An exposed β-strand edge poses a mixed chemical problem: its backbone needs hydrogen-bond partners, while the side chains around it range from oily to charged. The site here, on a UspA domain-containing protein from Chloroflexota, was such an edge, flanked by helices and loops.

Target sequence: MDISTALVAVRGDANDDEAVRLAGELLNSSKSTLYILYVIEMERGLPLDAEVGASTAKGEQVLKHMEDVAKRFKCKTEAHLLQARQAGGAVIQEAVEKKVEAIVISMPYIGQYAAYSIGETVPYVLKNAPCRVILCRGERPAPVTNERNR

Starting minibinder, 70 residues: QRKREREREAFRRMLEAVEAFLTSPPEEDGGDGDVEEILVFDPYEEEDEDDGEFYYYAIATLQRVPRRNQ

This is the structural model for those sequences.
């Protein structure tokens, strides 16, 4: 796969590292750029530009970690934090604005016994993306067991 | 109406591909640790010869990419 620009959407979960690593391997050139995007989804009860200090701090911590993960690759890295009503919309807007050739999203492996919802971001991105969308499977979820502290 | 129905069906198939990808085993017997599977959706535009309208689809491809070893 020969791409020079990509956008990775991260959310602060265990699957983010896989998405960044995959994107870095696919780009593997000093002329390539990796955009890393963290979106704070704003509740309807808040103005879109409301200050959400705890969420902002978490997003910046996640993005700093993602930049550290990306350091081993040759590509340039740009991290961005956005507030939006829907993460998928922000991902599409950034993909269009940055003219990326691919959007990379990691999803958990859910197996046949796990209950899981795909959520709204991936369906929205698949429906609206003007470019290639790449999905990778993150870390296998642990088997569901009775709680450790009963 | 017709364009909306075809696009709705294409979208449903894309979501089915995602669910299959997320629920299938990450590897079978004989797989090695030097590759990983990814699901790639490429946007595709096709003109319908009958009505001259353009229809937008995504082509889903399961790909195997090398994983770097040190």
């Amino acid at each position: 796969m020969d791409i020079s620009t990509a956008l990775v959407a991260v959310r602060g979960d265990a699957n983010d590292d896989e998405a960044v690593r995959l994107a870095g391997e696919l780009l593997n050139s000093s002329k390539s750029t990796l955009y890393i995007l963290y979106v704070i989804e704003m509740e309807r009860g808040l103005p879109l530009d409301a200050e959400v200090g705890a969420s902002t701090a978490k997003g910046e911590q996640v993005l700093k970690h993602m930049e550290d993960v990306a350091k081993r690759f040759k590509c340039k890295t740009e991290a961005h934090l956005l507030q939006a009503r829907q993460a998928g919309g922000a991902v599409i807007q950034e993909a269009v604005e940055k003219k990326v050739e691919a959007i990379v999203i990691s999803m958990p492996y859910i197996g046949q016994y796990a209950a899981y919802s795909i959520g709204e971001t991936v369906p929205y991105v698949l429906k609206n993306a003007p470019c290639r969308v790449i999905l990778c499977r993150g870390e296998r979820p642990a088997p569901v067991t009775n709680e450790r502290n009963r | 109406q017709r364009k909306r129905e075809r696009e709705r069906e294409a979208f449903r198939r894309m979501l089915e591909a995602v669910e299959a990808f997320l629920t299938s085993p990450p590897e079978e017997d004989g797989g090695d640790g030097d590759v990983e599977e990814i699901l790639v959706f490429d946007p595709y535009e096709e003109e319908d010869e009958d009505d001259g309208e353009f229809y937008y689809y995504a082509i889903a491809t399961l790909q195997r990419v090398p994983r770097r070893n040190q």

Every structure and outcome below reflects a computed view of the interface, and none was measured at the bench.

The starting binder laid its first strand along target Val133 to Leu135, and its helix across target Met107, Pro123 and Leu135. It served as the current lead until a design improved on it.

## Design 1: Phe21Val

Binder Phe21, on the helix, lay against target Leu135, Cys136 and Arg137, with a backbone hydrogen bond to the arginine. Valine there made a far poorer predicted binder. No reliable pose emerged, probably because a short, branched side chain could not cover the same surface.

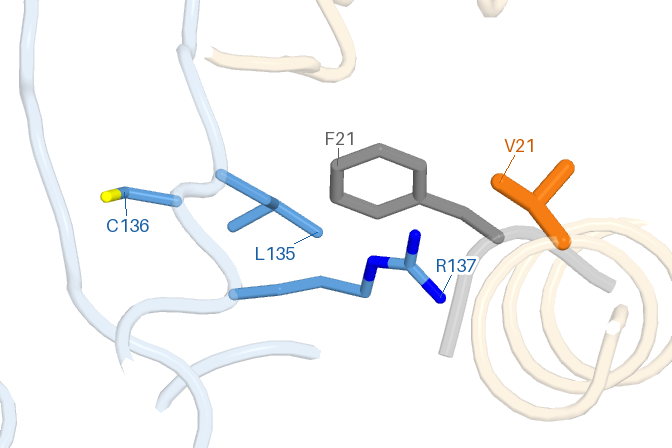
Phe21Val, with the old side chain in gray, the new in orange, and target Leu135, Cys136 and Arg137 in blue. Only one of the repeated predictions is pictured each time, with dashes for its possible hydrogen bonds; the text counts only contacts that most of the models share.

## Design 2: Tyr56Arg

Tyr56, on the binder's second strand, had no consistent target contact. Arginine was predicted to be neutral and was not kept. It only grazed target Asn128, Ala129 and Pro130, apparently too lightly to matter in this design.

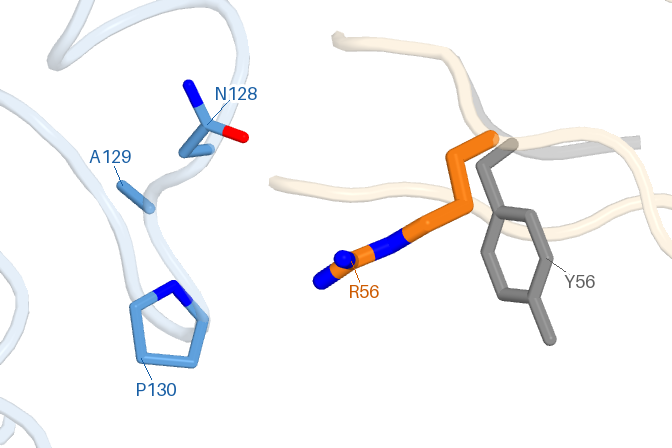
Tyr56Arg beside target Asn128, Ala129 and Pro130.

## Design 3: Pro43Phe

Pro43, on the binder's first strand, touched target Cys131. Phenylalanine improved predicted binding, and this became the current lead. The ring also reached target Leu126, Ala129 and Val133, likely filling a hydrophobic patch that proline had left open.

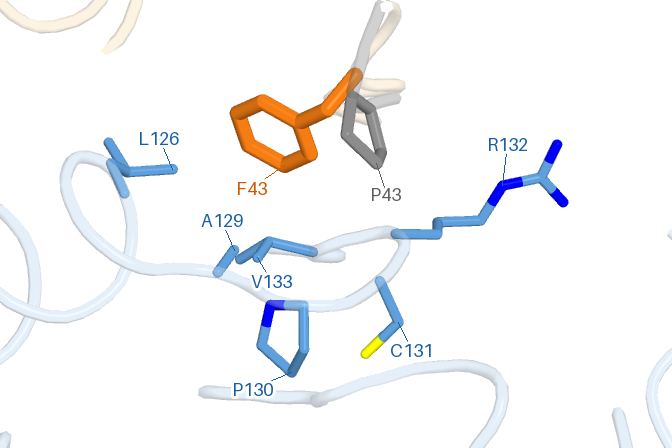
Pro43Phe among target Leu126, Ala129, Cys131 and Val133.

## Design 4: Thr23Val and Leu39Ile

The binder's helical Thr23 rested on target Ile110, while its strand residue Leu39 met target Leu135 through both packing and backbone pairing. Together the edits were expected to hurt. Ile39 kept those contacts, but Val23 only skimmed Ile110, and binder Phe21 lost its hydrogen bond to target Arg137. The helix end may have loosened, though either edit could be responsible.

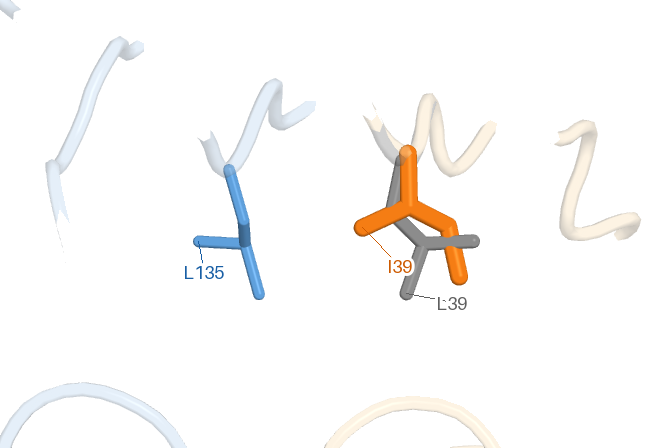
Leu39Ile against target Leu135.

## Design 5: Ile38Lys

Binder Ile38 pointed from the first strand toward target Leu22, Ile134 and Cys136. Lysine was computed to be strongly unfavorable. The binder could no longer be placed with confidence, plausibly because burying a charge among nonpolar side chains is costly.

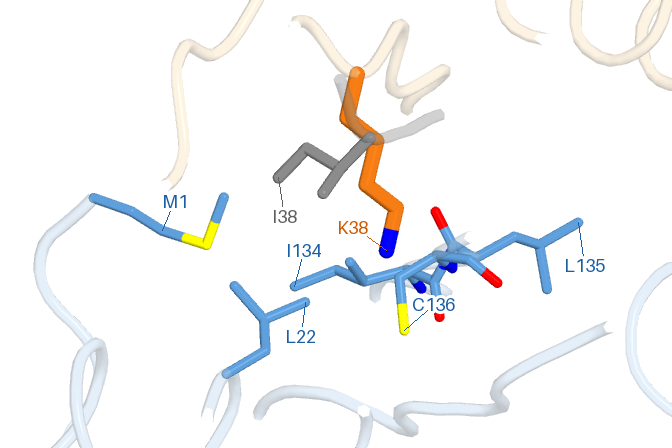
Ile38Lys laid onto the earlier design's pose, near target Leu22, Ile134 and Cys136.

## Design 6: Ser24Thr and Asp42Gly

Binder loop residue Ser24 made a backbone hydrogen bond to target Arg137, and strand residue Asp42 a salt bridge with target Arg132. The pair of edits reduced predicted binding. Thr24 kept its bond, but the bridge vanished, as did binder Val40's contact with Arg132. Glycine, uncharged and poor in strands, seemed the likelier cause, though it was not tested alone.

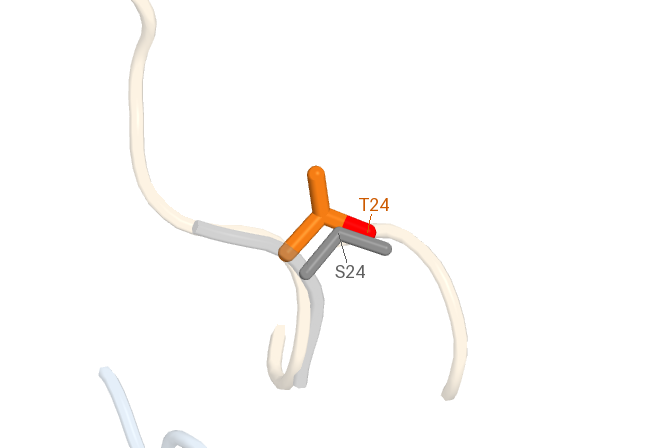
Ser24Thr, with no target residue near enough to draw.

## Design 7: Val18Thr

Binder Val18 faced target Met107 and Leu135 from the helix. Threonine was predicted to be highly deleterious, and no dependable pose was found. A hydroxyl may have been unwelcome on that nonpolar surface in this particular lead, but the contacts did not explain so large a loss.

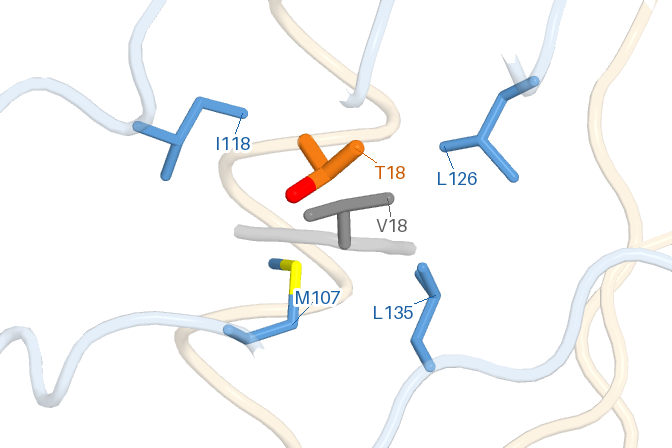
Val18Thr near target Met107, Ile118, Leu126 and Leu135.

## Design 8: Ser24Thr and Glu46Ala

Binder Ser24 had its backbone bond to target Arg137, whereas Glu46, on the first strand, had no stable partner. With both edited, predicted binding was essentially unchanged, and the current lead stood. Thr24 merely brushed target Tyr109 and Arg137, and Ala46 stayed clear, suggesting that neither position contributed much.

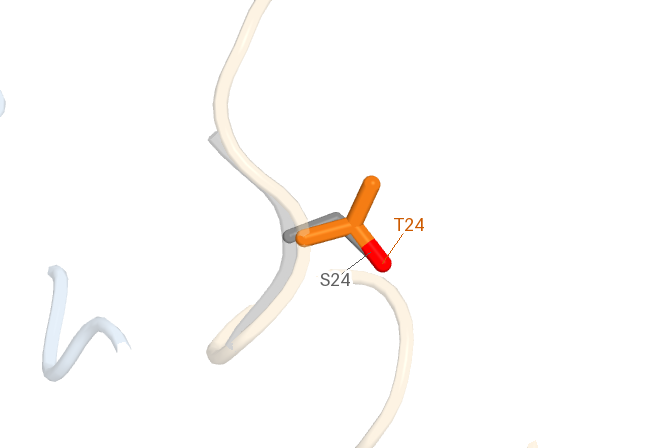
Ser24Thr, with no target residue within drawing distance.

## Design 9: Leu15Trp

Leu15, on the binder helix, sat against target Pro123. Tryptophan gave a poorer predicted binder. It added contact with target Leu126, but binder Leu22 lost its backbone bonds to target Ile110 and Gly111, as though the bulky ring had nudged the helix.

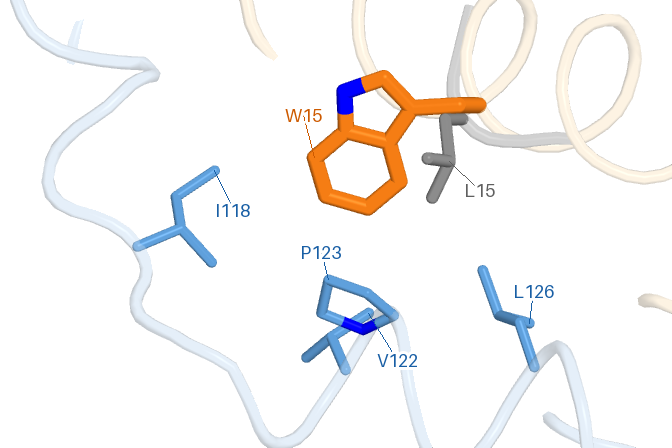
Leu15Trp beside target Ile118, Val122, Pro123 and Leu126.

## Design 10: Leu22Thr and Phe41Leu

On the helix, binder Leu22 touched target Met107, Ile110 and Arg137 and bonded to the backbone of Ile110 and Gly111. On the strand, binder Phe41 covered target Leu126 and Leu135 and paired with Val133. Predicted binding was sharply reduced by these edits. Thr22 lost Arg137 and the Gly111 bond, and Leu41 no longer reached Leu126. Both smaller residues probably buried less surface, but their effects could not be separated.

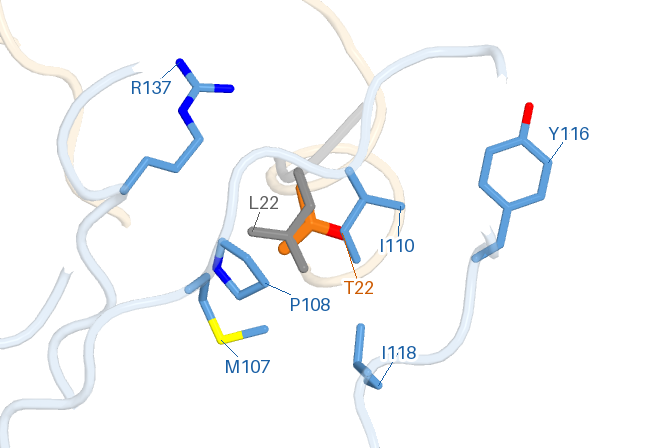
Leu22Thr among target Met107, Ile110, Ile118 and Arg137.

## Design 11: Phe43Val

Binder Phe43 spanned target Leu126, Ala129, Cys131 and Val133. Valine was expected to hurt badly. It made only glancing contact with Ala129 and Cys131. Taken with the original proline, this suggested that the patch needed reach as well as hydrophobicity.

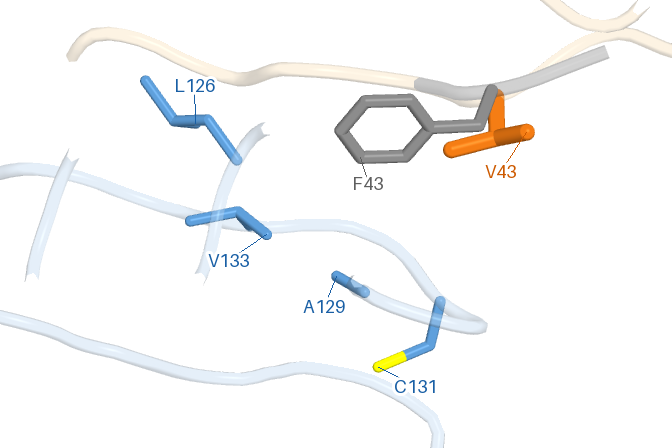
Phe43Val facing target Leu126, Ala129, Cys131 and Val133.

## Design 12: Phe11Leu and Tyr56Arg

Phe11, on the binder helix, lay on target Pro123 and Lys127, while binder Tyr56 still lacked a steady partner. The combination was predicted to be beneficial, and both edits entered the current lead. Leu11 retained only Lys127, but Arg56 now hydrogen-bonded to the backbone of target Leu126, Lys127 and Ala129. Arginine suits the free carbonyls at a helix end. Since it had been neutral earlier, it may have needed Leu11, Phe43 or both to settle there.

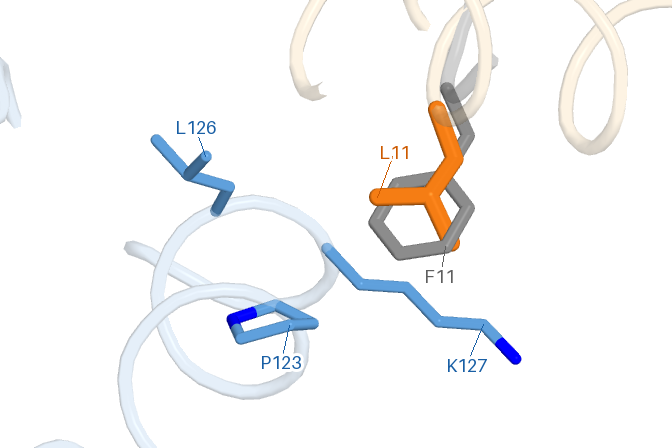
Phe11Leu beside target Pro123, Leu126 and Lys127.

## Design 13: Ile38Val and Arg56Gln

Binder Ile38 touched target Leu22 and Ile134, and binder Arg56 held the target's helix end. These edits were computed to be unfavorable. Val38 kept its neighbors and added target Cys136, whereas Gln56 lost the backbone bonds, which pointed to the shorter, neutral glutamine as the probable cause.

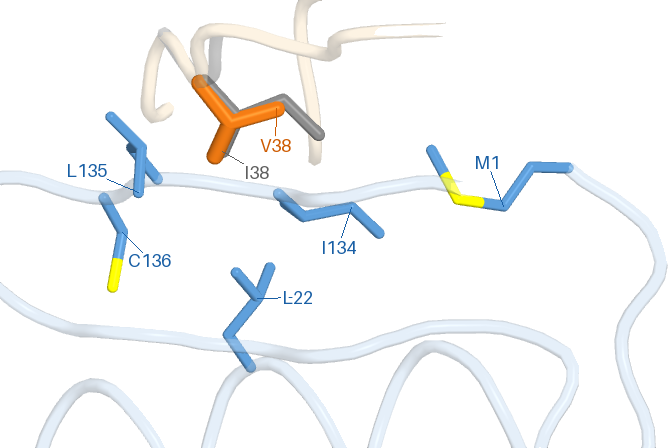
Ile38Val near target Leu22, Ile134 and Cys136.

## Design 14: Asn69Gln

Asn69, in the binder's tail, made no lasting contact. Glutamine was predicted to be neutral and was not retained. It just reached target Arg72, presumably too fleetingly to count.

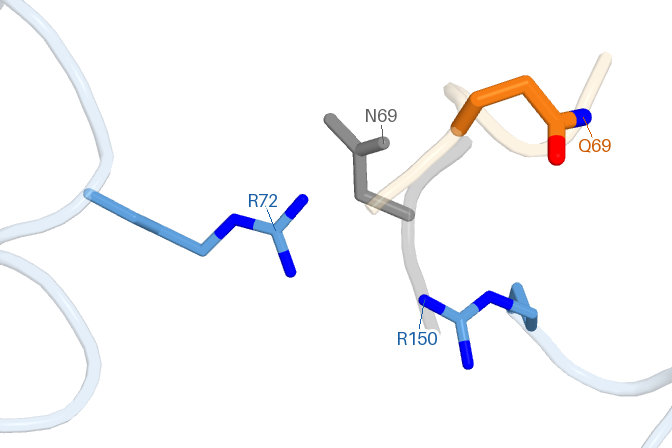
Asn69Gln near target Arg72 and Arg150.

## Design 15: Arg13Ala and Val18Thr

On the binder helix, Arg13 had no regular partner, and Val18 now contacted target Met107, Ile118 and Leu135. Predicted binding was about the same after both edits, so the current lead stayed. Thr18 kept Ile118 and Leu135. The contrast with design 7 suggested that the strengthened interface could absorb threonine, although helix-favoring Ala13 might also have compensated.

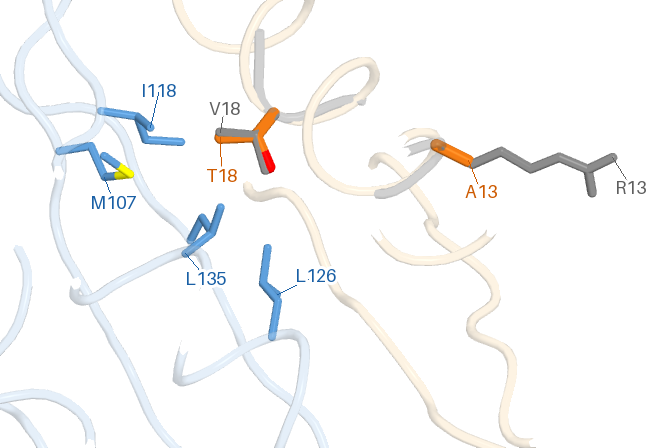
Val18Thr and Arg13Ala, with target Met107, Ile118, Leu126 and Leu135.

## Design 16: Glu36Arg and Ile38Val

On the first strand, binder Glu36 formed a salt bridge with target Arg21 but sat near target Glu18, while binder Ile38 lay on target Leu22 and Ile134. The edits were computed to be neutral and were not carried forward. Arg36 bridged to target Glu18 and Glu25 but approached Arg21, likely exchanging one mixed charge environment for another. Val38 preserved the nonpolar packing.

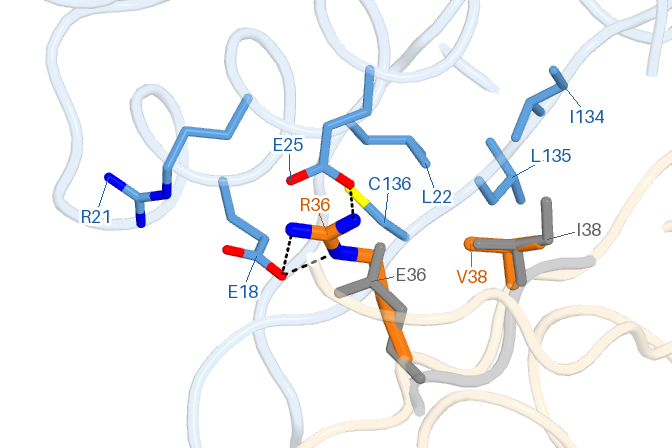
Ile38Val and Glu36Arg, with target Glu18, Arg21, Leu22, Glu25 and Ile134.

## Design 17: Asp42Glu and Arg56Tyr

Binder Asp42 paired with target Arg132, and binder Arg56 bonded to the backbone of target Leu126, Lys127 and Ala129. Replacing both was predicted to be deleterious. Glu42 kept the salt bridge, although binder Val40 and Phe43 lost touch with Arg132, and Tyr56 found no stable contact. This again implicated the loss of arginine without isolating it.

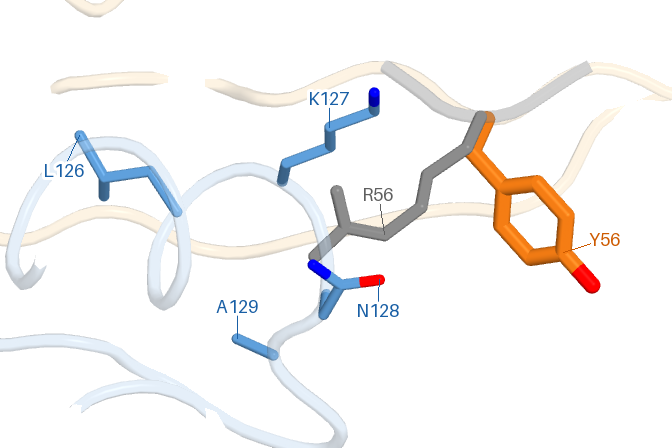
Arg56Tyr beside target Leu126, Lys127, Asn128 and Ala129.

## Design 18: Val18Ala

Binder Val18 rested on target Met107, Ile118 and Leu135. Alanine left predicted binding roughly unchanged and was not adopted. It scarcely reached Ile118 and Leu135, but binder Leu22 gained contact with Ile118, perhaps making up the difference.

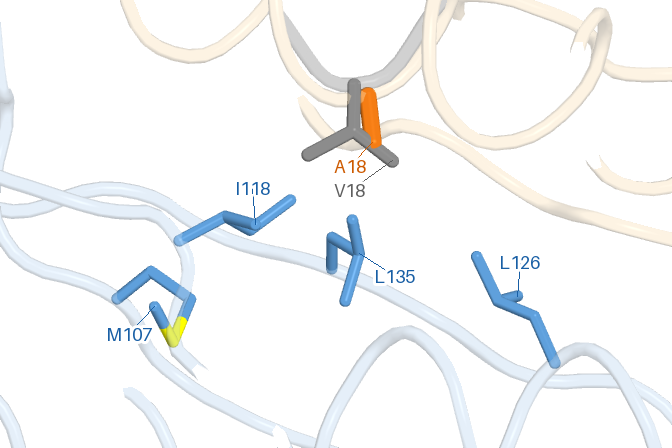
Val18Ala near target Met107, Ile118, Leu126 and Leu135.

## What this target wants

The best overall was design 12, a far better predicted binder than the start, with a confidently modelled interface. It carried Phe11Leu, Pro43Phe and Tyr56Arg.

Final sequence: QRKREREREALRRMLEAVEAFLTSPPEEDGGDGDVEEILVFDFYEEEDEDDGEFYRYAIATLQRVPRRNQ

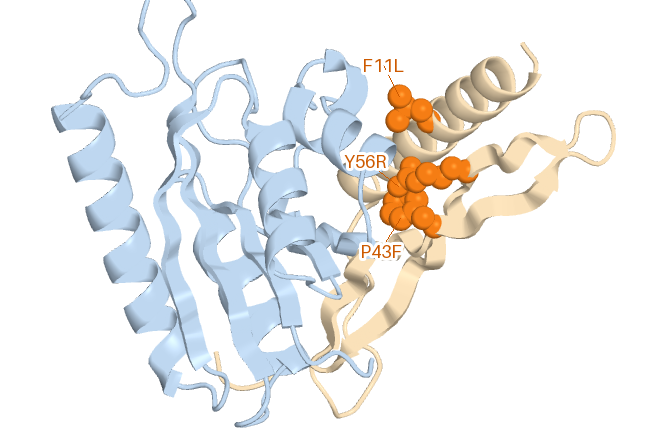
The final complex, with the target in pale blue, the binder in pale orange and the side chains changed from the start as orange spheres.

The predictions favored a binder strand paired to target Leu135 and Val133 through positions 39 and 41, with nonpolar packing around it. They preferred phenylalanine to valine at binder positions 21 and 43, and an aliphatic side chain at 38. Paired edits also supported, less directly, binder Leu22 and Phe41, an acid at 42 facing target Arg132, and arginine at 56 against the target's helix end.

The predictions disfavored shrinking the rings at binder positions 21 and 43, lysine at 38 and tryptophan at 15. Binder position 18 accepted alanine or threonine in the final background, though threonine had been costly earlier, so a tolerance seen in one design should not be assumed in the next.